# Reading a binder interface, one replacement at a time

One tryptophan stands out on the surface of this target. It is a broad aromatic side chain at the end of a helix, big enough for several binder residues to press against at once. The target is a glyoxalase/bleomycin resistance protein/dioxygenase from Nitrosopumilus, and the stretch used here may be only one domain of it. The binder is a small helical protein of 84 residues. Everything below, poses and binding verdicts alike, was computed by structure prediction, and none of it was measured.

The target sequence: MMIDEIEGMTVMVSDQQKALDFYTEKLGFESKLDTDVAGFRWIVVGPPNSKTVLSLADPVNVEKWSEKKSTKLDLKIGTPTGIWFFTKNIDETYHELQSKGVEITKPEKQVWGGIMCTVYDQDKNSFGLVGDSEQH

The starting binder: GRKELIKEVLEPLVKEFLKLAKFLNKIGEDPSDVFFNLLAYVNKLVRLGEEGLEDDEFEKQVRKVKEDGERQVKERRERVEKKQ

Predicted complex (target, then binder):
């Protein structure tokens, strides 16, 4: 049996509403779930046609599940996520995100051959943005 | 609609997983994975809403996710209780 897909990933955020606004209004992601159930807010976002989803979780709420603080769980905010996004035109995406005030580095060719930016969300969580460019 | 059905199914799931987490805390076990296991079911429900299923098939699959999650909670609790 082969693994068929990455189903989803979690991004730790300090304020779920501010995060939802950033991911939808700035990155153009879709809000796929935003509901209150059992005293917790459940937010799932992703690009409109992507099957893989991102859960936007508040570590304070996650920590409520472990009354005796767990040392195995790393709930850091403002660190590299290890997640890479893809765009078909990195130059256009860079200009669009920059014009929206998103913290993003200039597209640069990498030693492995790809063209990449680093994108930071509202909490300084960082993502790779990889894409094609006719100018590189 | 579909979001309301997801919420209807999610409420009992969250409550069952939370009960498991409370049980694990009480006996000194680490419940950290319980939250992320629940997120897998949340993600599955969201993805089912994206699949373009007919309404009756969507409802069937959503309720199956609920049953699967409830079964996993029961099995995890039973395994832990056998070791106590």
């Amino acid at each position: 049996m082969m693994i068929d897909e990455i189903e989803g990933m979690t991004v730790m955020v300090s304020d779920q509403q501010k995060a939802l606004d950033f991911y939808t209004e700035k990155l153009g992601f879709e809000s796929k779930l935003d509901t209150d159930v059992a005293g917790f807010r459940w937010i799932v976002v992703g690009p409109p046609n992507s099957k893989t989803v991102l859960s936007l979780a508040d570590p304070v709420n996650v920590e409520k599940w472990s009354e005796k603080k767990s040392t195995k769980l790393d709930l850091k905010i403002g660190t590299p996520t290890g997640i890479w996004f893809f765009t078909k035109n990195i130059d256009e995406t860079y200009h669009e995100l920059q014009s929206k005030g998103v913290e993003i580095t200039k597209p640069e060719k990498q030693v492995w051959g790809g063209i990449m930016c680093t994108v930071y969300d509202q909490d300084k969580n960082s993502f790779g943005l990889v894409g094609d460019s006719e100018q590189h | 609609g579909r979001k309301e059905l997801i919420k209807e199914v999610l409420e009992p799931l969250v409550k069952e997983f939370l009960k498991l987490a409370k049980f694990l805390n009480k006996i000194g076990e680490d419940p950290s994975d319980v939250f992320f296991n629940l997120l897998a079911y949340v993600n599955k429900l969201v993805r089912l809403g994206e699949e373009g299923l007919e309404d009756d098939e969507f409802e069937k699959q959503v309720r199956k996710v609920k049953e699967d999650g409830e079964r996993q909670v029961k099995e995890r609790r039973e395994r832990v209780e056998k070791k106590q």

The tryptophan is the target's Trp65. In the starting model, two binder helices share the work around it. On helix 1, Phe17, Leu18 and Ala21 rest against Trp65, while Leu10 and Val14 reach the target's Val37 and Trp42. On helix 2, Val34, Phe35 and Leu38 also meet Trp65. Further along that helix, Val46 sits among the target's Lys32, Leu33 and Val44, and Arg47 lies near its acidic Glu5 and Glu7.

Each round below tries a change on the parent sequence, meaning the best design so far.

## 1. R47N

This replacement sits on helix 2, at the end of the interface away from Trp65. What happens to predicted binding with R47N is that it goes down, so the parent sequence stayed as it was.

Arg47 had formed a salt bridge with the target's Glu5, packed on Glu7 and Lys51, and hydrogen-bonded to the backbone of Lys51. Asn47 kept only a hydrogen bond to Glu7. The binder's Asn25, on the other helix, also lost its hydrogen bonds to the backbone of Trp65 and Glu67. The likely reason is charge: asparagine is neutral and cannot replace arginine's pairing with an acid.

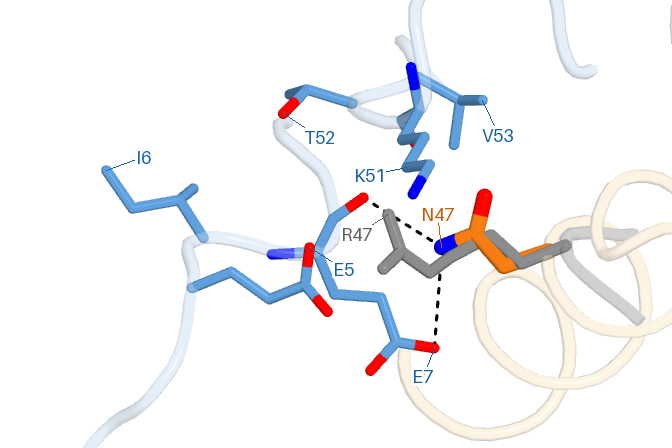
R47N on the binder, with the old side chain in gray, the new one in orange and the target's Glu5, Ile6, Glu7, Lys51, Thr52 and Val53 in blue. These views use one predicted model apiece and draw its polar contacts as dashes; the text follows the consensus of the predictions, so the two can differ.

## 2. K7W/L18M

Both replacements are on helix 1. The binder carrying K7W/L18M is predicted to bind far more weakly than the parent sequence, which was kept.

Lys7 had packed on the target's Val37, and Leu18 on Trp65. With the pair in place, the model no longer settled on a trustworthy arrangement, so there are no new contacts to interpret. Tryptophan is much bulkier than lysine and may not have fitted, but the two changes were never separated.

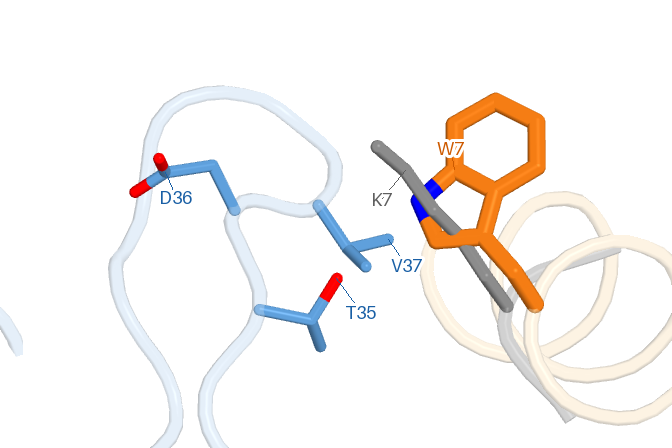
K7W on the binder, near the target's Thr35, Asp36 and Val37.

## 3. L39G/R47K

Here helix 2 changed in two places. Carrying L39G/R47K, the complex with the target appears far less stable than the parent in the prediction, and neither replacement was kept.

Leu39 had touched the target's Thr10, Trp42 and Ser55, and Arg47 had its salt bridge with Glu5. The prediction gave no reliable pose for the variant. Glycine has no side chain to fill leucine's place, which may be part of the trouble. Lysine at least keeps the positive charge, but this pair cannot show how it would do alone.

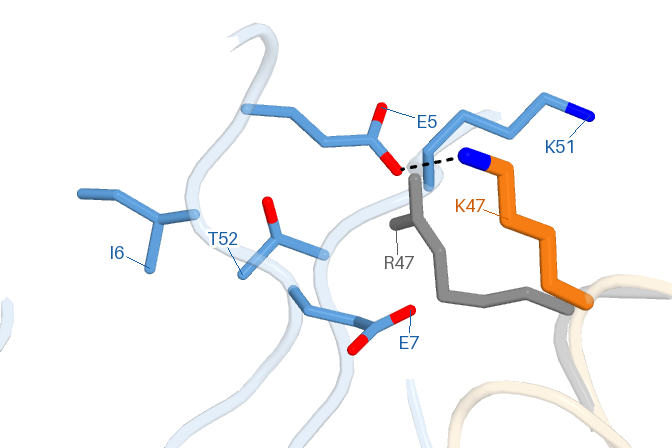
R47K on the binder, near the target's Glu5, Ile6, Glu7, Lys51 and Thr52.

## 4. F35Y

A single replacement on helix 2, facing the target's two tryptophans. The predicted binding outcome for F35Y, with the parent sequence as the point of comparison, is a gain, and Tyr35 was carried forward.

Phe35 had packed on Trp42, Ala57, Val62 and Trp65. Tyr35 kept all of these except Ala57, and the neighboring Leu39 lost its contact with Thr10. Tyrosine keeps the aromatic ring and adds a polar hydroxyl, which may suit this spot. The contacts themselves show no new interaction that would account for the gain.

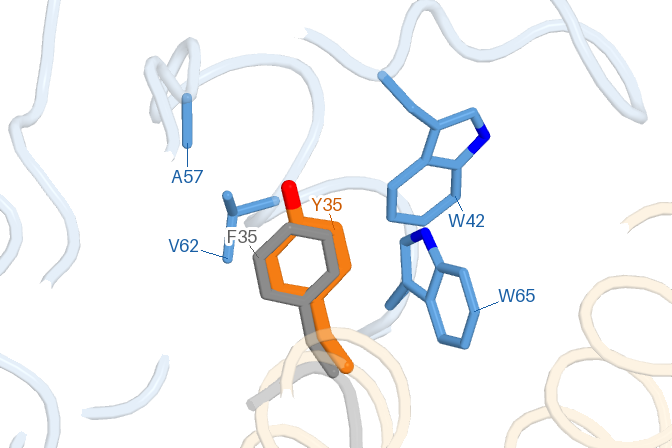
F35Y on the binder, near the target's Trp42, Ala57, Val62 and Trp65.

## 5. E11D/D30K/S32E

These three fall on helix 1, the loop between the helices, and the start of helix 2. With E11D/D30K/S32E, predicted binding goes down, and the parent sequence held its place.

Asp11 still packed on the target's Val37, as Glu11 had. Asp30 had hydrogen-bonded to Ser70, whereas Lys30 found no steady partner. Glu32 partly made up for that, with its own hydrogen bond to Ser70 and packing on Ser70 and Leu73. The swap at position 30 is a plausible culprit, since the target's Lys72 is close by and would repel another lysine, but the three were only tried together.

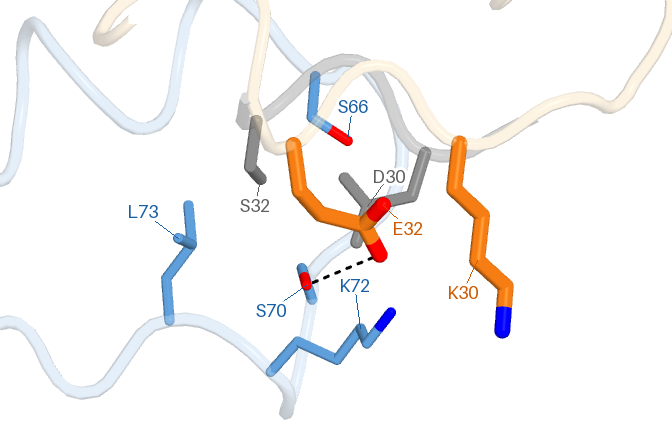
S32E and D30K on the binder, near the target's Ser66, Ser70, Lys72 and Leu73.

## 6. E11A/N25R/L39H

Two replacements on helix 1 came with one on helix 2. This binder is predicted to bind far more weakly than the parent sequence, so all three were dropped.

In the parent, Glu11 packed on the target's Val37, Asn25 hydrogen-bonded to the backbone of Trp65 and Glu67, and Leu39 packed on Trp42 and Ser55. The variant's pose was too uncertain to read. Histidine is more polar than leucine, a doubtful match for Trp42, though any of the three could be responsible.

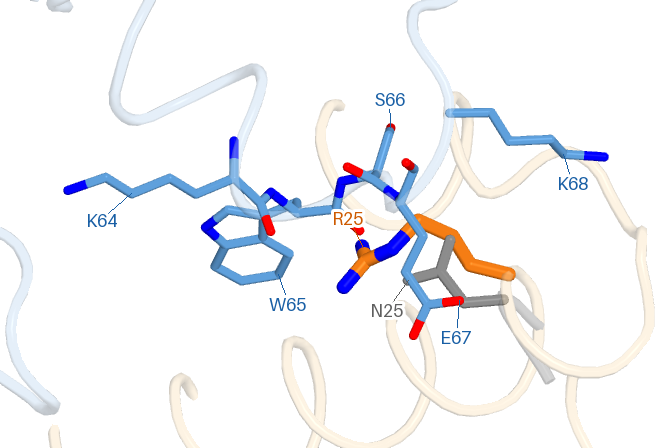
N25R on the binder, laid onto the earlier design's pose, near the target's Lys64, Trp65, Ser66, Glu67 and Lys68.

## 7. L10D/L18F/R47L

Helix 1 changed twice here and helix 2 once. Carrying L10D/L18F/R47L, the complex appears far less stable than the parent in the prediction, and the parent sequence went on unchanged.

Leu10 had packed on the target's Val37, Leu18 on Phe40 and Trp65, and Arg47 had bridged to Glu5. No dependable placement came back for the variant. Two of the swaps run against simple chemistry: L10D puts a charge beside a greasy valine, and R47L removes a charge that faced an acid. Their separate costs remain unknown.

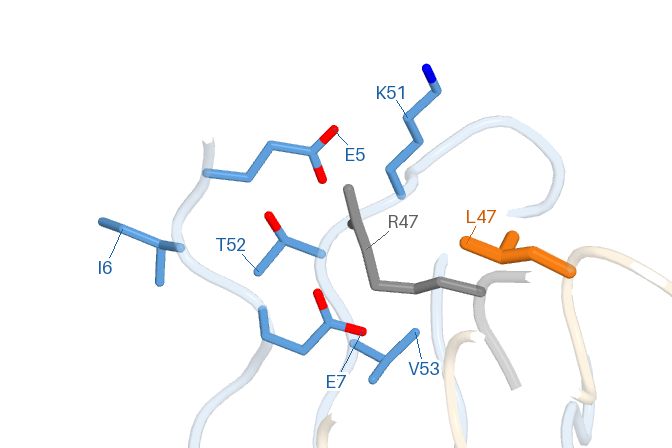
R47L on the binder, near the target's Glu5, Ile6, Glu7, Lys51, Thr52 and Val53.

## 8. L18R/K44V

One replacement lies on helix 1 beside Trp65, the other on helix 2 near Glu7. The predicted outcome for L18R/K44V, set against the parent sequence, is a loss, and neither was kept.

On paper Arg18 looked busy. It still packed on the target's Phe40 and Trp65, and it added hydrogen bonds to the backbone of Lys64 and Trp65 and a salt bridge with Glu67. The binder's Lys22 also gained a salt bridge with Glu67. In exchange, Asn25 lost every contact it had with Trp65, Ser66 and Glu67. Val44, like Lys44, only grazed Glu7. Displacing Asn25 may have cost more than the new charge pairs returned.

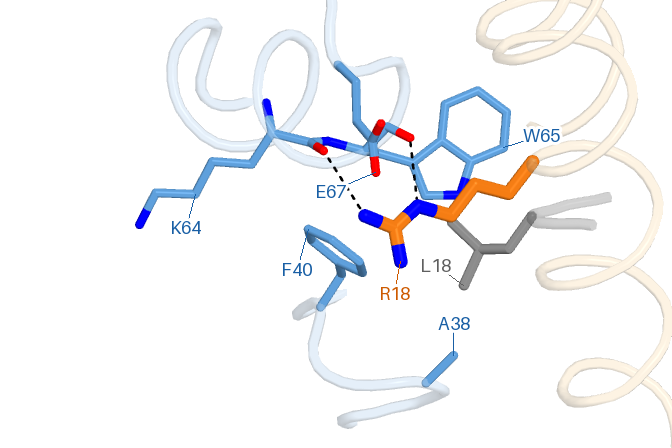
L18R on the binder, near the target's Ala38, Phe40, Lys64, Trp65 and Glu67.

## 9. K3A/N25S/V46T

This round touched both ends of helix 1 and the far part of helix 2. What happens to predicted binding with K3A/N25S/V46T is that it goes down, leaving the parent sequence in place.

Lys3 had made only slight contact with the target, and Ala3 made none that lasted. Ser25 hydrogen-bonded to the backbone of Ser66, but the bonds Asn25 had made to Trp65 and Glu67 were gone. Thr46 kept Lys32 and Val44 and lost Leu33. Threonine is more polar than valine, so it may suit that greasy leucine less well, but the loss belongs to the set.

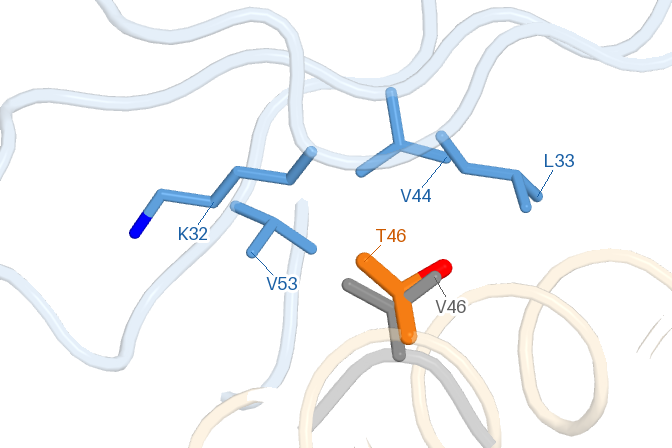
V46T on the binder, near the target's Lys32, Leu33, Val44 and Val53.

## 10. L38I/K44R

Both replacements are on helix 2. The L38I/K44R binder is predicted to bind more weakly than the parent sequence, and it was set aside.

Ile38 packed on the target's Trp42 and Trp65, just as Leu38 had. Arg44 packed on Glu7, and its backbone hydrogen-bonded there too. Nearby, Leu39 lost Ser55 and Asn43 lost Glu7, while Arg47 picked up Val53. Isoleucine is the same size as leucine but branched differently, which may have shifted the neighbors slightly. The contacts do not settle the matter.

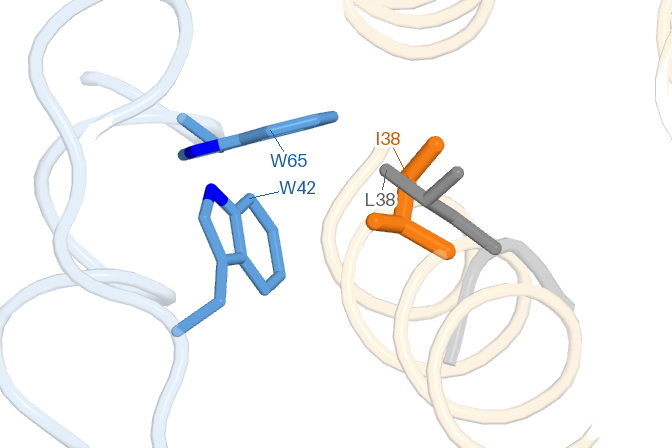
L38I on the binder, near the target's Trp42 and Trp65.

## 11. S32V/K44R/E50M

Three replacements were spread along helix 2. Carrying S32V/K44R/E50M, the complex with the target appears more stable than the parent in the prediction, and all three were carried forward.

Val32 packed on the target's Leu73, as Ser32 had. Arg44 gained a hydrogen bond to Glu7 through its backbone. Glu50 had sat close to the target's Glu30, acid near acid, while Met50 packed on Lys32 and Lys51. Removing that repulsion is a likely contributor, though the three arrived together and none can claim the gain alone.

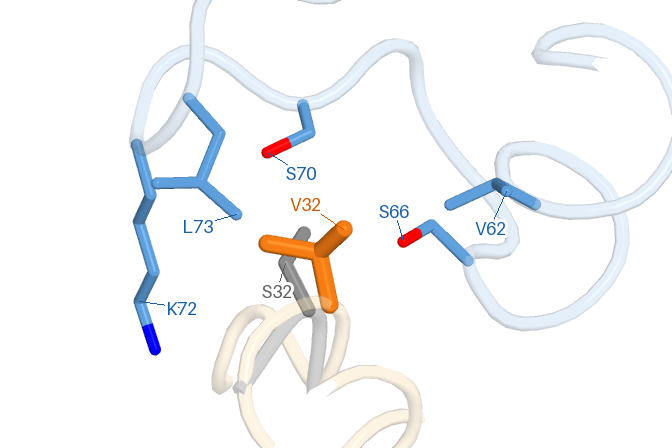
S32V on the binder, near the target's Val62, Ser66, Ser70, Lys72 and Leu73.

## 12. F17I/R44N

One replacement faces Trp65 from helix 1, and the other revisits position 44. The predicted outcome for F17I/R44N, compared with the parent sequence, is a heavy loss, and Phe17 and Arg44 stayed.

The contacts scarcely hint at it. Ile17 still packed on the target's Trp65, and Asn44 kept the backbone hydrogen bond to Glu7. Pro31 even gained contact with Trp65, while Leu39 lost Ser55. One possible reason is that isoleucine gives up the aromatic ring phenylalanine had set against tryptophan, but the pair was not split.

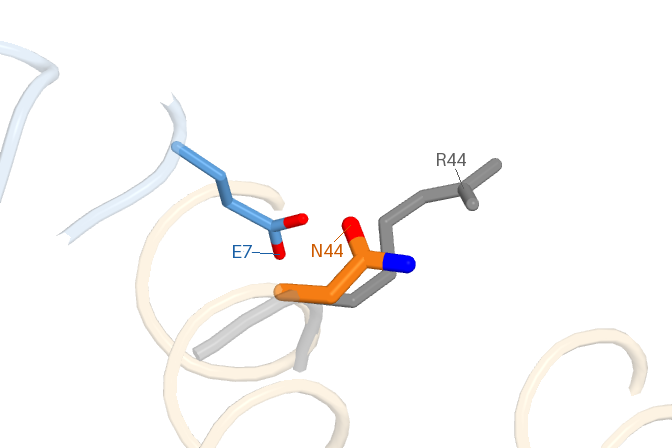
R44N on the binder, near the target's Glu7.

## 13. L39V

This is position 39 on helix 2, changed by itself. What happens to predicted binding with L39V is that it stays put, and the parent sequence was retained.

Leu39 had packed on the target's Trp42 and Ser55. Val39 touched Thr10, Trp42 and Ser55 only lightly. Arg47 gained contact with Glu7 as Asn43 lost it. Valine is smaller but still greasy, which may be why the change did so little.

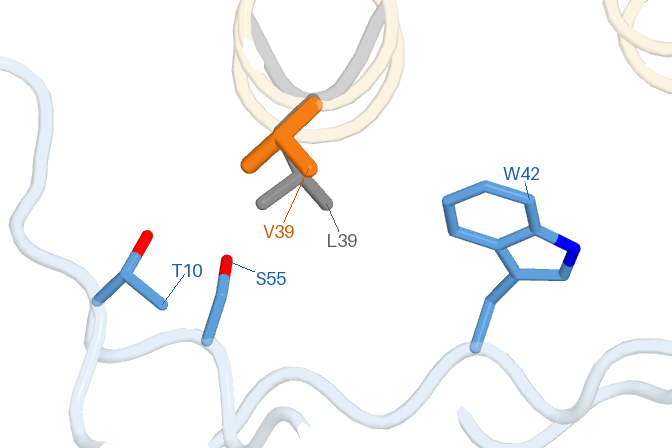
L39V on the binder, near the target's Thr10, Trp42 and Ser55.

## 14. P31A/N43F

One replacement is in the loop and the other in the middle of helix 2. This binder is predicted to bind more strongly than the parent sequence, and both changes were carried forward.

Ala31 still packed on the target's Ser66 and added a backbone hydrogen bond to it. Asn43 had packed on Glu7 and Val53 and hydrogen-bonded to Ser55. Phe43 gave up that bond but packed on Glu7, Gly8, Val53 and Ser55. Arg47 gained a salt bridge with Glu7, while Arg44 lost its backbone bond there and Ala21 lost Trp65. Phenylalanine's larger surface probably helped, though P31A may share the credit.

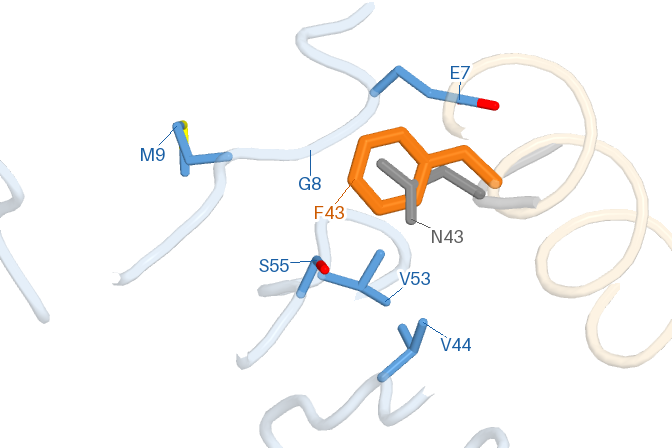
N43F on the binder, near the target's Glu7, Gly8, Met9, Val44, Val53 and Ser55.

## 15. N25D

A single replacement near the end of helix 1. Carrying N25D, the complex appears as stable as the parent in the prediction, and Asn25 was kept.

Asp25 still packed on the target's Ser66 and Glu67 and hydrogen-bonded to the backbone of Glu67, but it lost the bond to the backbone of Trp65. It also put a negative charge close to Glu67's own. Small contacts from Asp30, Val32 and Phe36 went as well. Those losses would suggest a penalty, and the contacts do not explain why none appeared.

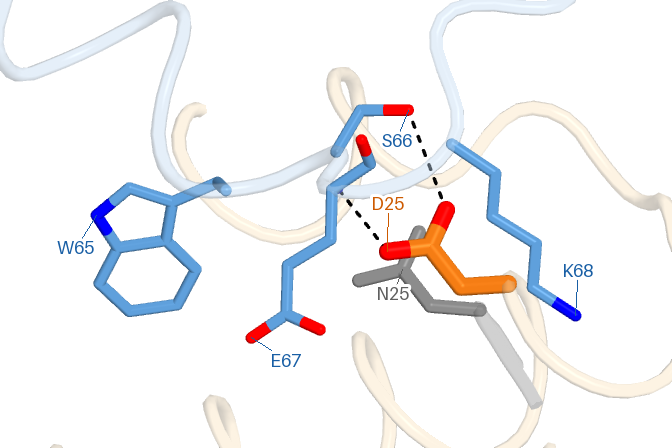
N25D on the binder, near the target's Trp65, Ser66, Glu67 and Lys68.

## 16. K3M

This one is at the start of helix 1, on the fringe of the interface. The predicted outcome for K3M, against the parent sequence, is a wash, and Lys3 remained.

Lys3 had no lasting contact with the target, and Met3 only brushed Lys32 and Leu33. So little contact before and after fits so little change.

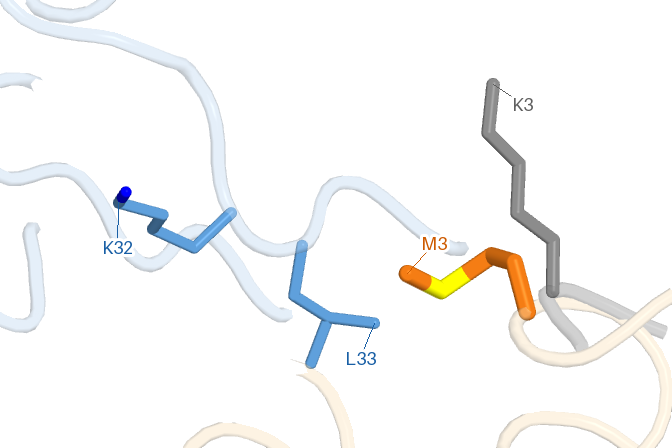
K3M on the binder, near the target's Lys32 and Leu33.

## 17. K3M/N25D/L39V

Three replacements already seen singly were now combined. With K3M/N25D/L39V, predicted binding stays put, and the parent sequence was not replaced.

Each residue behaved much as it had alone. Met3 brushed the target's Lys32 and Leu33, Asp25 kept its bond to the backbone of Glu67 beside that residue's like charge, and Val39 made light contact with Thr10, Trp42 and Ser55. Phe36 gained Thr10, and Asp30 lost its hydrogen bond to Ser66. Three changes that were neutral one by one were neutral together.

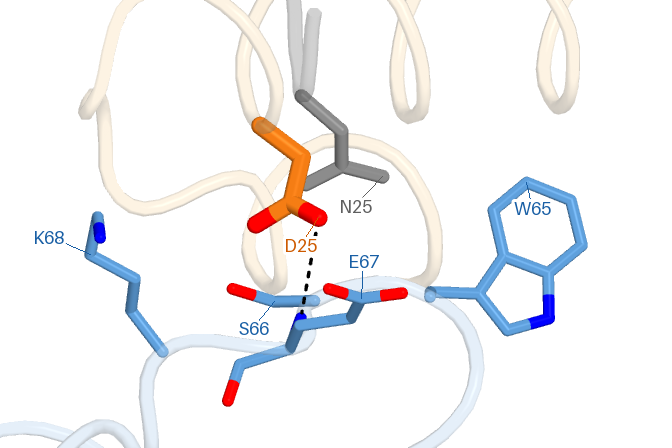
N25D on the binder, in the triple replacement, near the target's Trp65, Ser66, Glu67 and Lys68.

## The best design

The overall best is the binder from round 14, which carries P31A, S32V, F35Y, N43F, K44R and E50M. It is predicted to bind far better than the starting design.

The final sequence: GRKELIKEVLEPLVKEFLKLAKFLNKIGEDAVDVYFNLLAYVFRLVRLGMEGLEDDEFEKQVRKVKEDGERQVKERRERVEKKQ

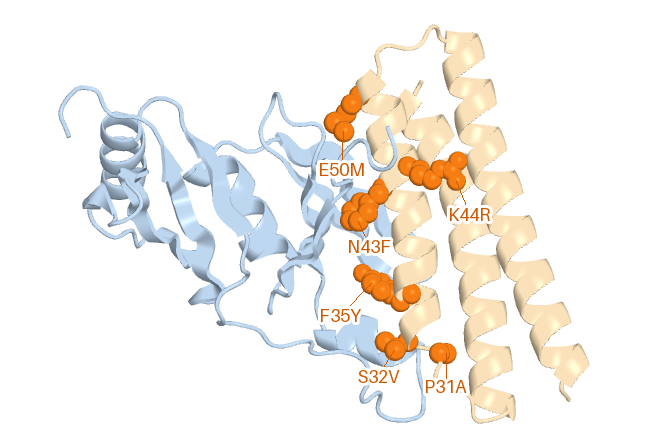
The whole final complex, with the target in pale blue, the binder in pale orange and the side chains that differ from the start as orange spheres.

## What this target wants from a binder

The predictions favor a greasy, partly aromatic surface around the target's Trp65 and Trp42. Binder positions 17, 18, 34, 35 and 38 supply it. Tyrosine at 35 is the clearest lesson, since it won alone. Phe17, Leu18 and Leu38 are best left as they are, because every design that changed them fared worse, though always with other replacements alongside.

At the other end, position 47 wants arginine to face the target's Glu5 and Glu7. Asparagine lost there by itself, and lysine and leucine sat in designs that did far worse. Close by, phenylalanine at 43 and methionine at 50 came in with winning sets, so a greasy side chain looks favorable at both, with the credit shared. It also seems wise to avoid an acid at 50, near the target's Glu30.

Position 39 accepts leucine or valine, while glycine and histidine appeared only in failures. Position 25 does well with asparagine or aspartate, which can bond to the target's backbone near Glu67. Serine and arginine there belonged to losing sets. Greasy residues also look right at 10 and 46, against Val37 and Leu33. Position 3 matters little: methionine there changed nothing.

The last caution is about counting contacts. L18R gained several and was still predicted to bind worse, so a new interaction is worth having only if the ones around it survive.